Substitutions in an antibody Fv designed against a DUF2188 domain-containing protein

The surface covered by the binder comprised a helical stretch and a neighbouring loop of the DUF2188 domain-containing protein from Microlunatus endophyticus, and it mixed aliphatic side chains with charged and polar ones. All structures and outcomes described here were computed, so each change in binding is a prediction rather than a measurement.

Target sequence: MIRVSLAPNHDGWEVQVPGLPSARASTAQQAMKLALARHIERVGHTAAQEARVFVTFEIEPDQIDDVIAGVVA

Starting Fv: VH: EVQLVESGGGLVQPGGSLRLSCAASGFTFRRFSIHWVRQAPGKGLEWVAATYPIVGFETYADSVKGRFTISADTSKNTAYLQMNSLRAEDTAVYYCARGSDSPGAPFDYWGQGTLVTVSS VL: DIQMTQSPSSLSASVGDRVTITCRASQSISNYLAWYQQKPGKAPKLLIYSASTLQSGVPSRFSGSRSGTDFTLTISSLQPEDFATYYCQQNYGTYTFGQGTKVEIK

Folding the sequences together gives this model.
């Protein structure tokens, strides 16, 4: 399962693809794209089209307002 | 047959700009990642940037981040490398390469390269 | 960043020799390692991916192996067309090349 969470100090989003090191993206949209690009690289584009990909955005309750307000894009 | 053809190299002054093109054929362009790799004269290979057209994602080596922009036009099966604020250390042959359908996307096809010379 | 240290930087060998080139990663990269061959004035050519899998069309005298963070390219019987520079590359989420190993005729 791919996990996406806010990085410390509002420095973007942390992306964790199973079997690969974590990486950082500046926006939630870029985090999703990074997650998918890394998944495709890990398994190949053909295999990536043969199964569902699950991406979980993990947002703590005290982060919700900041995300909605655009403090973290 | 899979082919990648670079163009746009040349002589440019420090601080200048140049746009490279990588024209692709023989495969479903949007499904594969495209990479730029450079090689300074007499030196080894250095990965520069990648684009993942189907996802719309771009990533860069730290040495070029903020100065170079990779992009793709899927209607033209072409990737681009816009190079700004060029420095003498950017002098190299620039290759484009395709990330394969294999795990880790190793580079299975390469162009022949285009020379960029950054010199006063 | 993941550093890839290649050794030796160069070697001289004769046709028919067994040649071994080593690449060490600064951290675990699983089996996400590729080997490339480059001849002067030409683009690199993919030889091996996933540490030990031969790319289609590459002669079986080429092989790759892994022991932890140490990776080895072996040419079992060097041929005249194998005199080239060889690069390893980690592709474990990012892309880093080793500095290359030049294989020269003795």
């Amino acid at each position: 399962m791919i996990r996406v969470s806010l990085a410390p100090n509002h420095d973007g989003w942390e992306v964790q693809v199973p079997g690969l090191p974590s990486a950082r993206a500046s926006t939630a949209q870029q985090a999703m794209k990074l997650a998918l690009a890394r998944h495709i690289e890990r398994v190949g584009h053909t295999a990536a089209q043969e199964a569902r990909v699950f991406v979980t955005f993990e947002i703590e309750p005290d982060q919700i307002d900041d995300v909605i307000a655009g403090v973290v894009a | 047959e899979v082919q990648l053809v670079e163009s746009g190299g040349g002589l440019v002054q420090p601080g200048g700009s140049l746009r490279l093109s990588c024209a692709a054929s023989g495969f479903t362009f949007r499904r594969f990642s495209i990479h730029w790799v450079r090689q300074a004269p007499g030196k080894g290979l250095e990965w520069v940037a990648a684009t993942y057209p189907i996802v719309g994602f771009e990533t860069y080596a730290d040495s070029v981040k903020g100065r170079f922009t990779i992009s793709a036009d899927t209607s033209k099966n072409t990737a681009y490398l816009q190079m700004n604020s060029l420095r003498a250390e950017d002098t190299a042959v620039y290759y484009c390469a395709r990330g394969s359908d294999s795990p880790g996307a190793p580079f299975d096809y390469w162009g022949q390269g285009t020379l960029v010379t950054v010199s006063s | 960043d993941i550093q890839m240290t290649q050794s030796p930087s160069s070697l001289s060998a004769s046709v028919g020799d067994r040649v071994t080139i080593t690449c060490r990663a600064s951290q675990s990269i699983s089996n996400y390692l590729a080997w490339y061959q480059q001849k002067p004035g030409k683009a690199p050519k993919l030889l091996i991916y996933s540490a030990s899998t031969l790319q289609s069309g590459v002669p079986s005298r080429f092989s790759g192996s892994r022991s932890g963070t140490d990776f080895t390219l072996t040419i079992s019987s060097l041929q005249p067309e194998d005199f080239a520079t060889y690069y390893c590359q980690q592709n474990y989420g990012t892309y880093t090349f080793g500095q290359g190993t030049k294989v020269e005729i003795k």

Residues were numbered sequentially along each chain, not by an antibody scheme, and binder residues are marked heavy or light. Each variant was compared with the parent sequence, meaning the best design up to that point.

In the starting model, heavy CDR2 lay along target Lys33, Leu34, Leu36 and Ala37. Both chains hydrogen-bonded to target Glu41, heavy CDR1 and CDR3 met at target His45, and light-chain tyrosines covered target Leu20 and Pro21 in the loop.

The variant heavy p.Tyr52His + heavy p.Ser102Arg + light p.Tyr92Phe was predicted to bind worse. In the parent sequence, heavy Tyr52 rested against target Ala37 and Glu41 and hydrogen-bonded to the latter, heavy Ser102 grazed that glutamate, and light Tyr92 covered target Leu20 and Pro21. The shorter histidine may have fallen short of the carboxylate, but the variant could not be placed reliably on the target, leaving its contacts unknown.

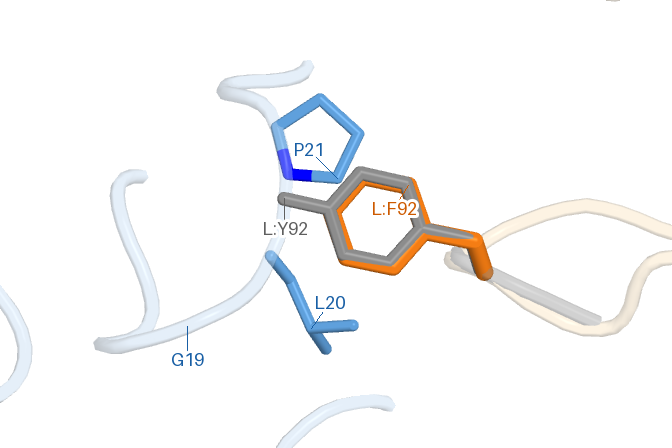
Light p.Tyr92Phe beside target Gly19, Leu20 and Pro21, with the old side chain in gray, the new one in orange and target residues in blue. The close-ups each come from a single predicted structure, whose polar contacts are dashed; only those that persist from model to model count as bonds in the text.

With heavy p.Phe32Thr + heavy p.Tyr52Asn, computed binding went down sharply. Two aromatic rings, one against target His45 and the other against target Ala37 and Glu41, gave way to small polar groups. No dependable model of the complex emerged, although a loss of buried surface and of the tyrosine's hydrogen bond would be a plausible cause.

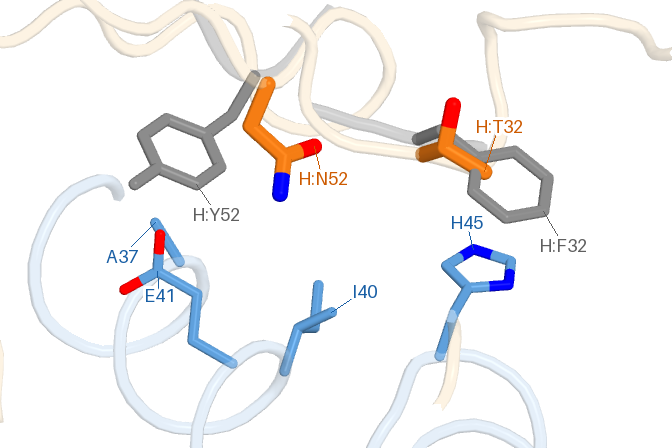
Heavy p.Tyr52Asn + heavy p.Phe32Thr, with target Ala37, Ile40, Glu41 and His45.

Heavy p.Ser102Gly + heavy p.Gly104Lys underperformed in silico. Heavy Gly104 had formed a main-chain hydrogen bond with the backbone of target Glu41, which heavy Ser102 only brushed. Moving a glycine within CDR3 could have altered the loop's preferred shape, but the binding geometry was uncertain and neither substitution could be blamed individually.

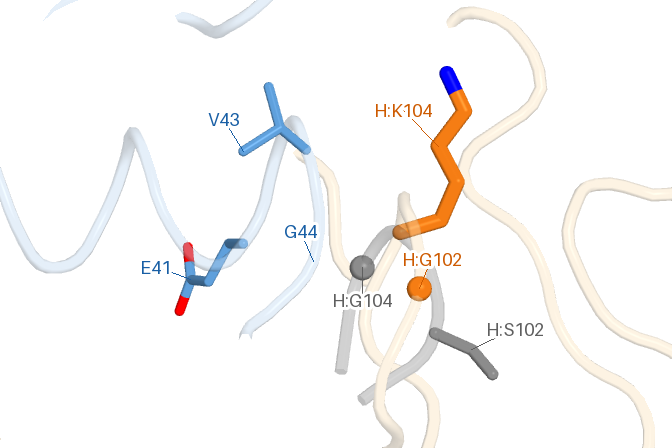
Heavy p.Gly104Lys + heavy p.Ser102Gly, with target Glu41, Val43 and Gly44.

Heavy p.Phe32Tyr + heavy p.Gly56Asp + heavy p.Ser102Gly gave a better predicted binder. Heavy Asp56 kept the backbone hydrogen bond that glycine had made to target Lys33, and added side-chain packing and a salt bridge with that lysine. Heavy Tyr32 preserved the ring contact with target His45, heavy Gly102 remained marginal near target Glu41 and Gly44, and heavy Val55 exchanged its contact with target Lys33 for one with Ala37. The new charge pair was the most evident explanation, though it was not tested alone. All three substitutions entered the parent sequence.

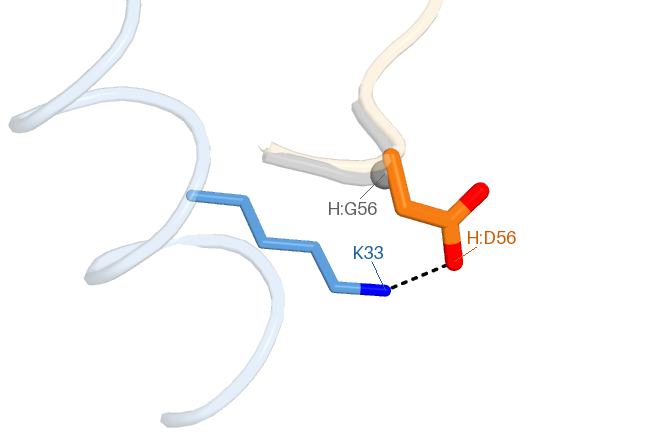
Heavy p.Gly56Asp beside target Lys33.

Heavy p.Arg31Ile + light p.Tyr95Lys left computed binding essentially unchanged. Heavy Ile31 still lay against target His45 but lacked the hydrogen bond that arginine made to target Gln49 in the parent model. Light Lys95 formed a salt bridge with target Glu41 in place of the tyrosine's hydrogen bond and packing, and light Tyr32 gained contact with target Arg42. The glutamate thus seemed to accept either a neutral donor or a cation. Neither substitution was kept.

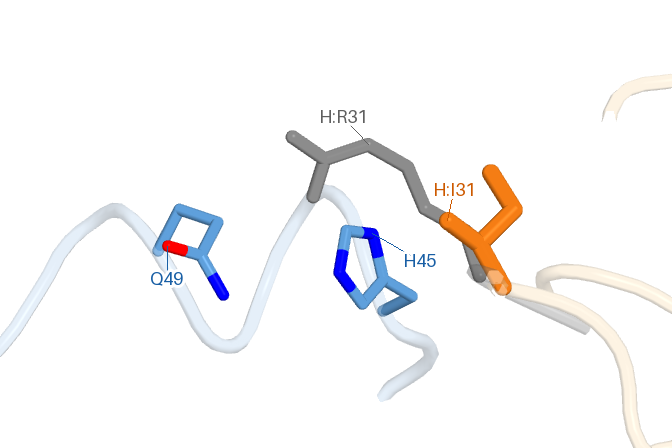
Heavy p.Arg31Ile, with target His45 and Gln49.

Heavy p.Asp56Tyr + light p.Tyr32Asp performed about as well as the parent sequence in silico. Heavy Tyr56 retained only the backbone hydrogen bond to target Lys33, giving up the salt bridge and packing. Meanwhile light Asp32 paired with target Arg42, which the tyrosine had scarcely reached. One charge pair may have compensated for the other, and the parent sequence stayed as it was.

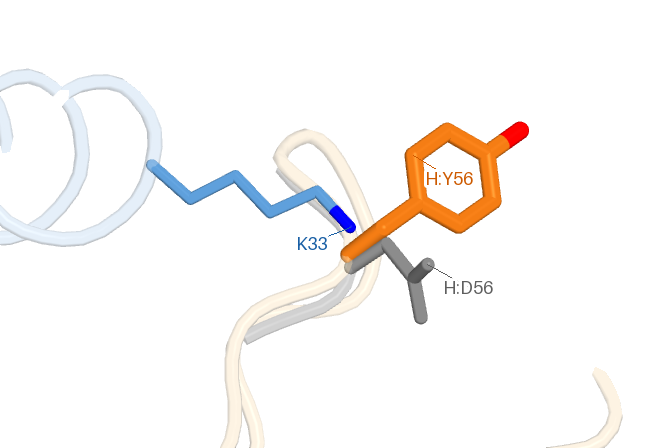
Heavy p.Asp56Tyr beside target Lys33.

Heavy p.Val55Tyr + heavy p.Phe57Trp + heavy p.Asp101His was a far poorer predicted binder. In the parent sequence, heavy Val55 sat against target Leu36 and Ala37, heavy Phe57 spanned target Lys33, Leu34 and Ala37, and heavy Asp101 hydrogen-bonded to both backbone and side chains of target His45 and Thr46. The variant had no trustworthy bound arrangement. Larger rings may have crowded the helix, and histidine was unlikely to reproduce the carboxylate's bonding pattern.

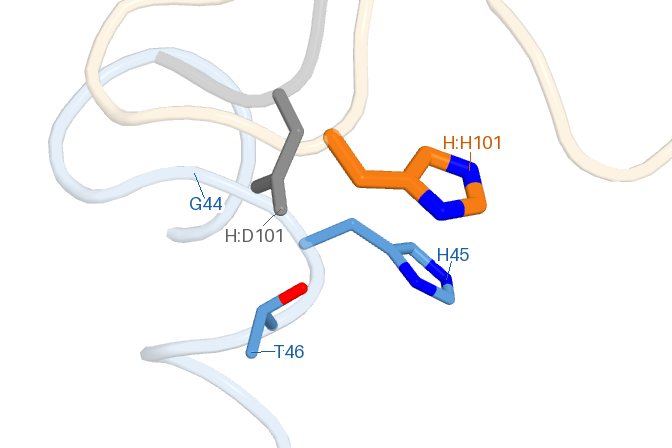
Heavy p.Asp101His, with target Gly44, His45 and Thr46.

For heavy p.Val55Tyr + heavy p.Asp101Asn, computed binding went down steeply. Its contacts could not be assigned, but heavy Phe57 was intact, so the tryptophan was not required for a large loss. Asparagine matches aspartate in size while removing the charge and turning one acceptor into a donor, which could have disrupted the bonds to target His45 and Thr46. The tyrosine shared by both variants could equally have been responsible.

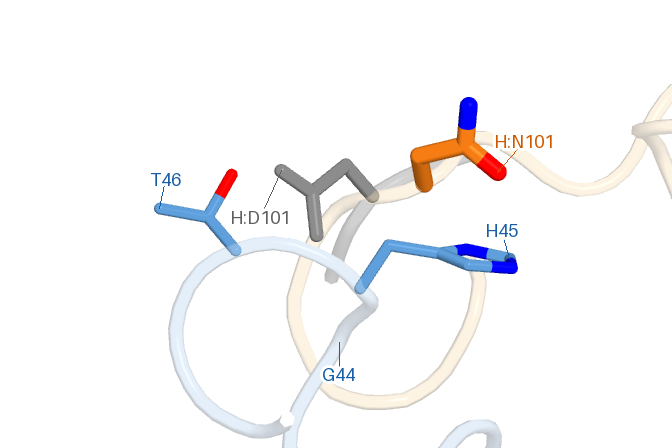
Heavy p.Asp101Asn, with target Gly44, His45 and Thr46.

Heavy p.Gly104Ala + light p.Tyr92Glu was predicted to bind much worse. Light Tyr92 had lain across target Gly19, Leu20 and Pro21 and hydrogen-bonded to the Gly19 backbone, while heavy Gly104 bonded to the backbone of target Glu41. The variant's placement was unreliable, but a carboxylate is costly to bury and would probably suit this nonpolar loop less than a ring. The alanine's share remained unknown.

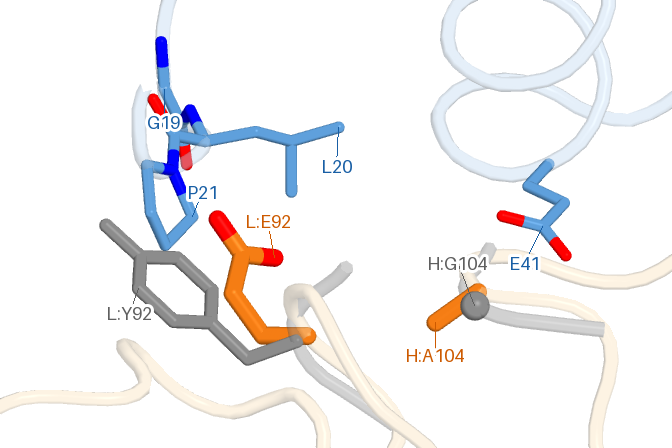
Light p.Tyr92Glu + heavy p.Gly104Ala superimposed on the parent's bound arrangement, with target Gly19, Leu20, Pro21 and Glu41.

Heavy p.Arg31Asn + light p.Ser30Asn outperformed the parent sequence in silico. Heavy Asn31 stayed against target His45 without the arginine's hydrogen bond to target Gln49. Light Asn30 just reached target Gly19, whereas serine had made no consistent contact. These small differences did not readily explain the gain. Both substitutions were carried forward.

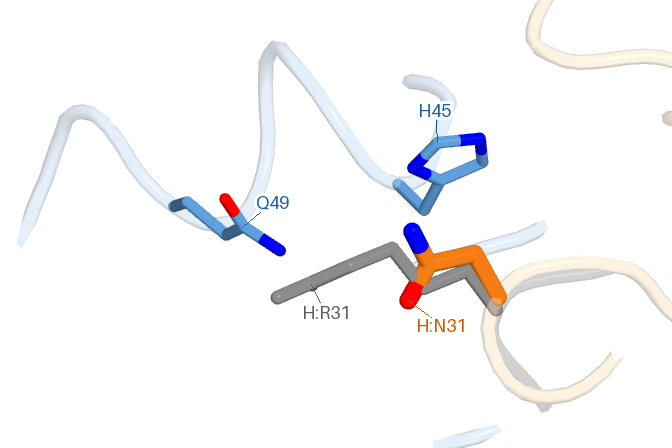
Heavy p.Arg31Asn, with target His45 and Gln49.

Heavy p.Val55Thr + light p.Asn30His underperformed by a wide margin in silico, and no credible complex was obtained. Threonine has nearly the shape of valine but would present a hydroxyl to target Leu36 and Ala37, whose side chains cannot satisfy it. This suggested a need for nonpolar character at heavy position 55, although the bulkier light His30 near target Gly19 might also have contributed.

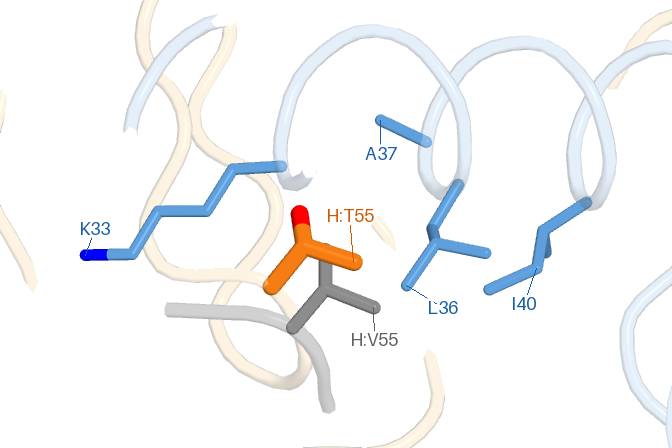
Heavy p.Val55Thr, with target Lys33, Leu36, Ala37 and Ile40.

The combination heavy p.Tyr32Thr + heavy p.Gly104Asn + light p.Gly93Trp was a poorer predicted binder. Heavy Thr32 lost the ring's contact with target His45. Light Trp93 reached target Pro21 and Ala23 but gave up a backbone hydrogen bond to target Arg38, and heavy Asn104 extended its main-chain bonding from target Glu41 to Arg42 as well. Further contacts formed with those two target residues, yet heavy Tyr52 no longer packed against target Glu41, nor light Tyr92 against target Gly19. The additions apparently did not make up for the lost aromatic packing.

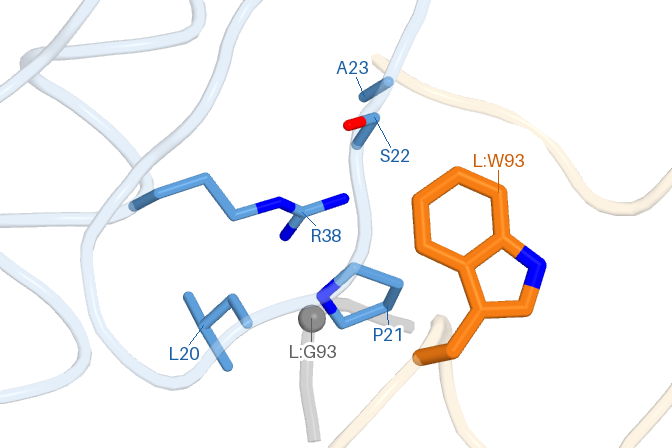
Light p.Gly93Trp, with target Leu20, Pro21, Ser22, Ala23 and Arg38.

With heavy p.Asn31Ser + heavy p.Val55Trp, the Fv was predicted to bind far worse. The substitutions shortened a side chain touching target His45 and introduced an indole where valine had fitted against target Leu36 and Ala37. The new contacts could not be determined. Every variant replacing heavy Val55 had fared badly, consistent with a site suited to a compact nonpolar group, though none changed it alone.

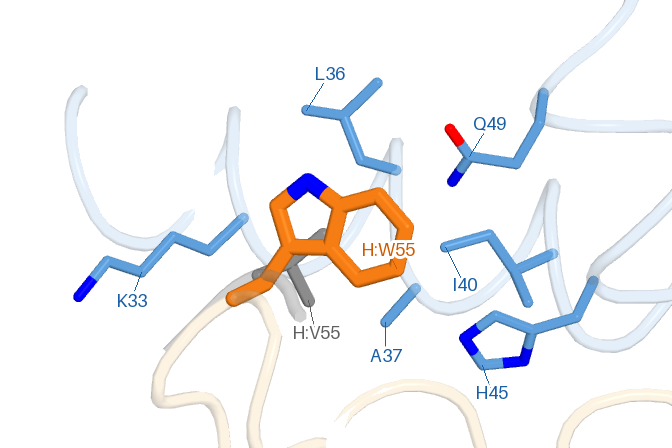
Heavy p.Val55Trp, with target Lys33, Leu36, Ala37, Ile40, His45 and Gln49.

With heavy p.Gly104Lys + heavy p.Ala105Ile, computed binding went up. Heavy Lys104 kept the main-chain bond to target Glu41 and added packing against target Leu20 and Arg42, presumably through its methylene chain. Heavy Ile105 made no persistent contact, where alanine had grazed target Glu41. Light Tyr92 lost its packing with target Gly19, and light Gly93 its bond to target Arg38. The same lysine had underperformed earlier alongside heavy Gly102, which was also present here, so any benefit probably depended on heavy Ile105 or on other substitutions acquired since. Both changes joined the parent sequence.

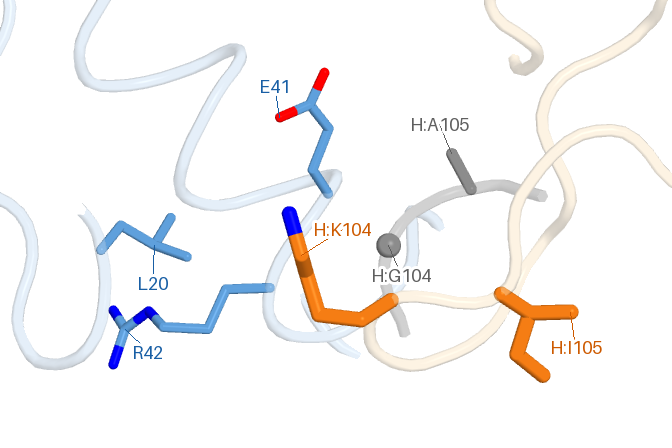
Heavy p.Gly104Lys + heavy p.Ala105Ile, with target Leu20, Glu41 and Arg42.

Heavy p.Ile54Gln + light p.Tyr92Trp produced a much poorer predicted binder. Heavy Gln54 packed against target Ile40 and hydrogen-bonded to target His45, whereas isoleucine had only skimmed the surface. Light Trp92 still covered target Leu20 and Pro21, adding contact with Gly19 and a backbone bond to Arg38. However, heavy Asp101 lost a hydrogen bond to target His45, and heavy Lys104 came away from target Leu20 and Arg42. The new contacts may have displaced more valuable ones.

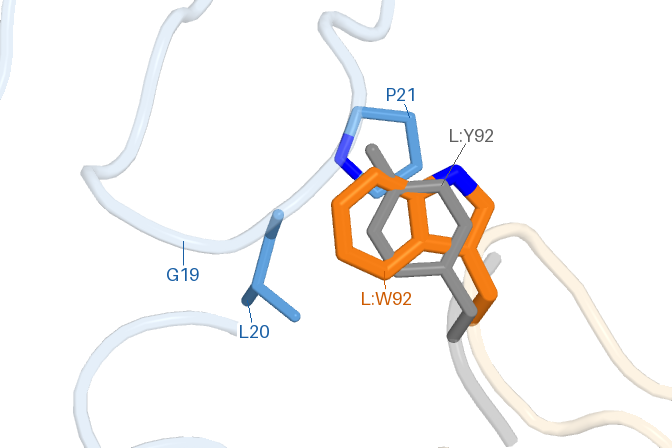
Light p.Tyr92Trp, with target Gly19, Leu20 and Pro21.

Heavy p.Ile54Gln + heavy p.Asp56Asn underperformed severely in silico. Heavy Gln54 made only glancing contacts this time. Heavy Asn56 kept the backbone bond to target Lys33 but lost the salt bridge and packing. Elsewhere, heavy Asn31 gained a backbone bond to target His45, and light Asn30 lost a hydrogen bond that it made to the target Gly19 backbone in the parent model. Removing the charge pair without a replacement was a likely cost, but the glutamine, common to two large losses, was also suspect.

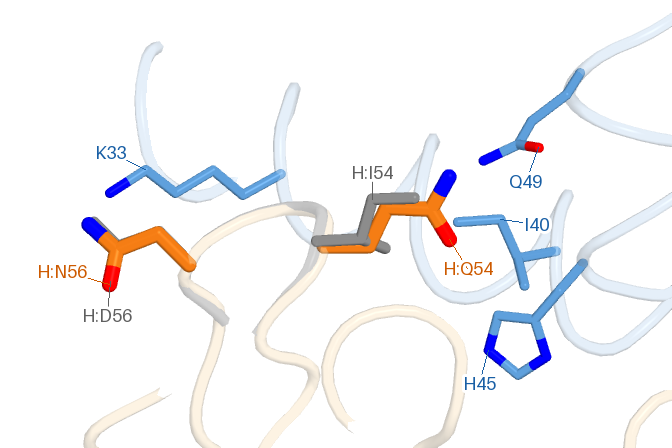
Heavy p.Ile54Gln + heavy p.Asp56Asn, with target Lys33, Ile40, His45 and Gln49.

The best design overall carried heavy p.Arg31Asn + p.Phe32Tyr + p.Gly56Asp + p.Ser102Gly + p.Gly104Lys + p.Ala105Ile, together with light p.Ser30Asn. It was predicted to bind far better than the starting Fv, and its interface was modelled with confidence.

Final Fv: VH: EVQLVESGGGLVQPGGSLRLSCAASGFTFRNYSIHWVRQAPGKGLEWVAATYPIVDFETYADSVKGRFTISADTSKNTAYLQMNSLRAEDTAVYYCARGSDGPKIPFDYWGQGTLVTVSS VL: DIQMTQSPSSLSASVGDRVTITCRASQSINNYLAWYQQKPGKAPKLLIYSASTLQSGVPSRFSGSRSGTDFTLTISSLQPEDFATYYCQQNYGTYTFGQGTKVEIK

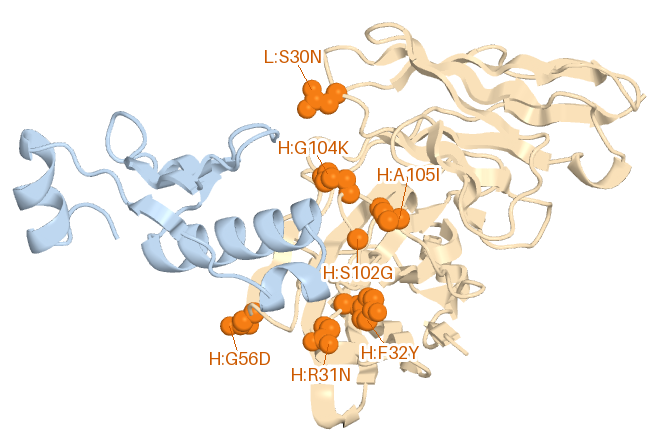
The whole final complex, with the target in pale blue, the binder in pale orange and side chains that differ from the start as orange spheres.

Because substitutions were always combined, preferences at single positions remained inferences. Along the helix, the predictions favored a compact nonpolar heavy Val55 against target Leu36 and Ala37, with aromatic heavy Phe57 alongside and acidic heavy Asp56 facing target Lys33. At target His45 and Thr46 they favored the carboxylate of heavy Asp101, supported by a ring at heavy position 32. Target Glu41 was held by heavy Tyr52, a hydrogen-bond donor at light position 95 and the backbone of heavy Lys104, whose long side chain reached target Leu20 and Arg42 in the design with heavy Ile105. Light Tyr92 covered the target loop.

The predictions disfavored variants with bulky or polar residues at heavy position 55, smaller side chains at heavy positions 32 and 52, glutamine at heavy position 54, or replacements of heavy Asp101 or light Tyr92. They tended to favor added contacts when this core of packing and hydrogen bonds stayed in place.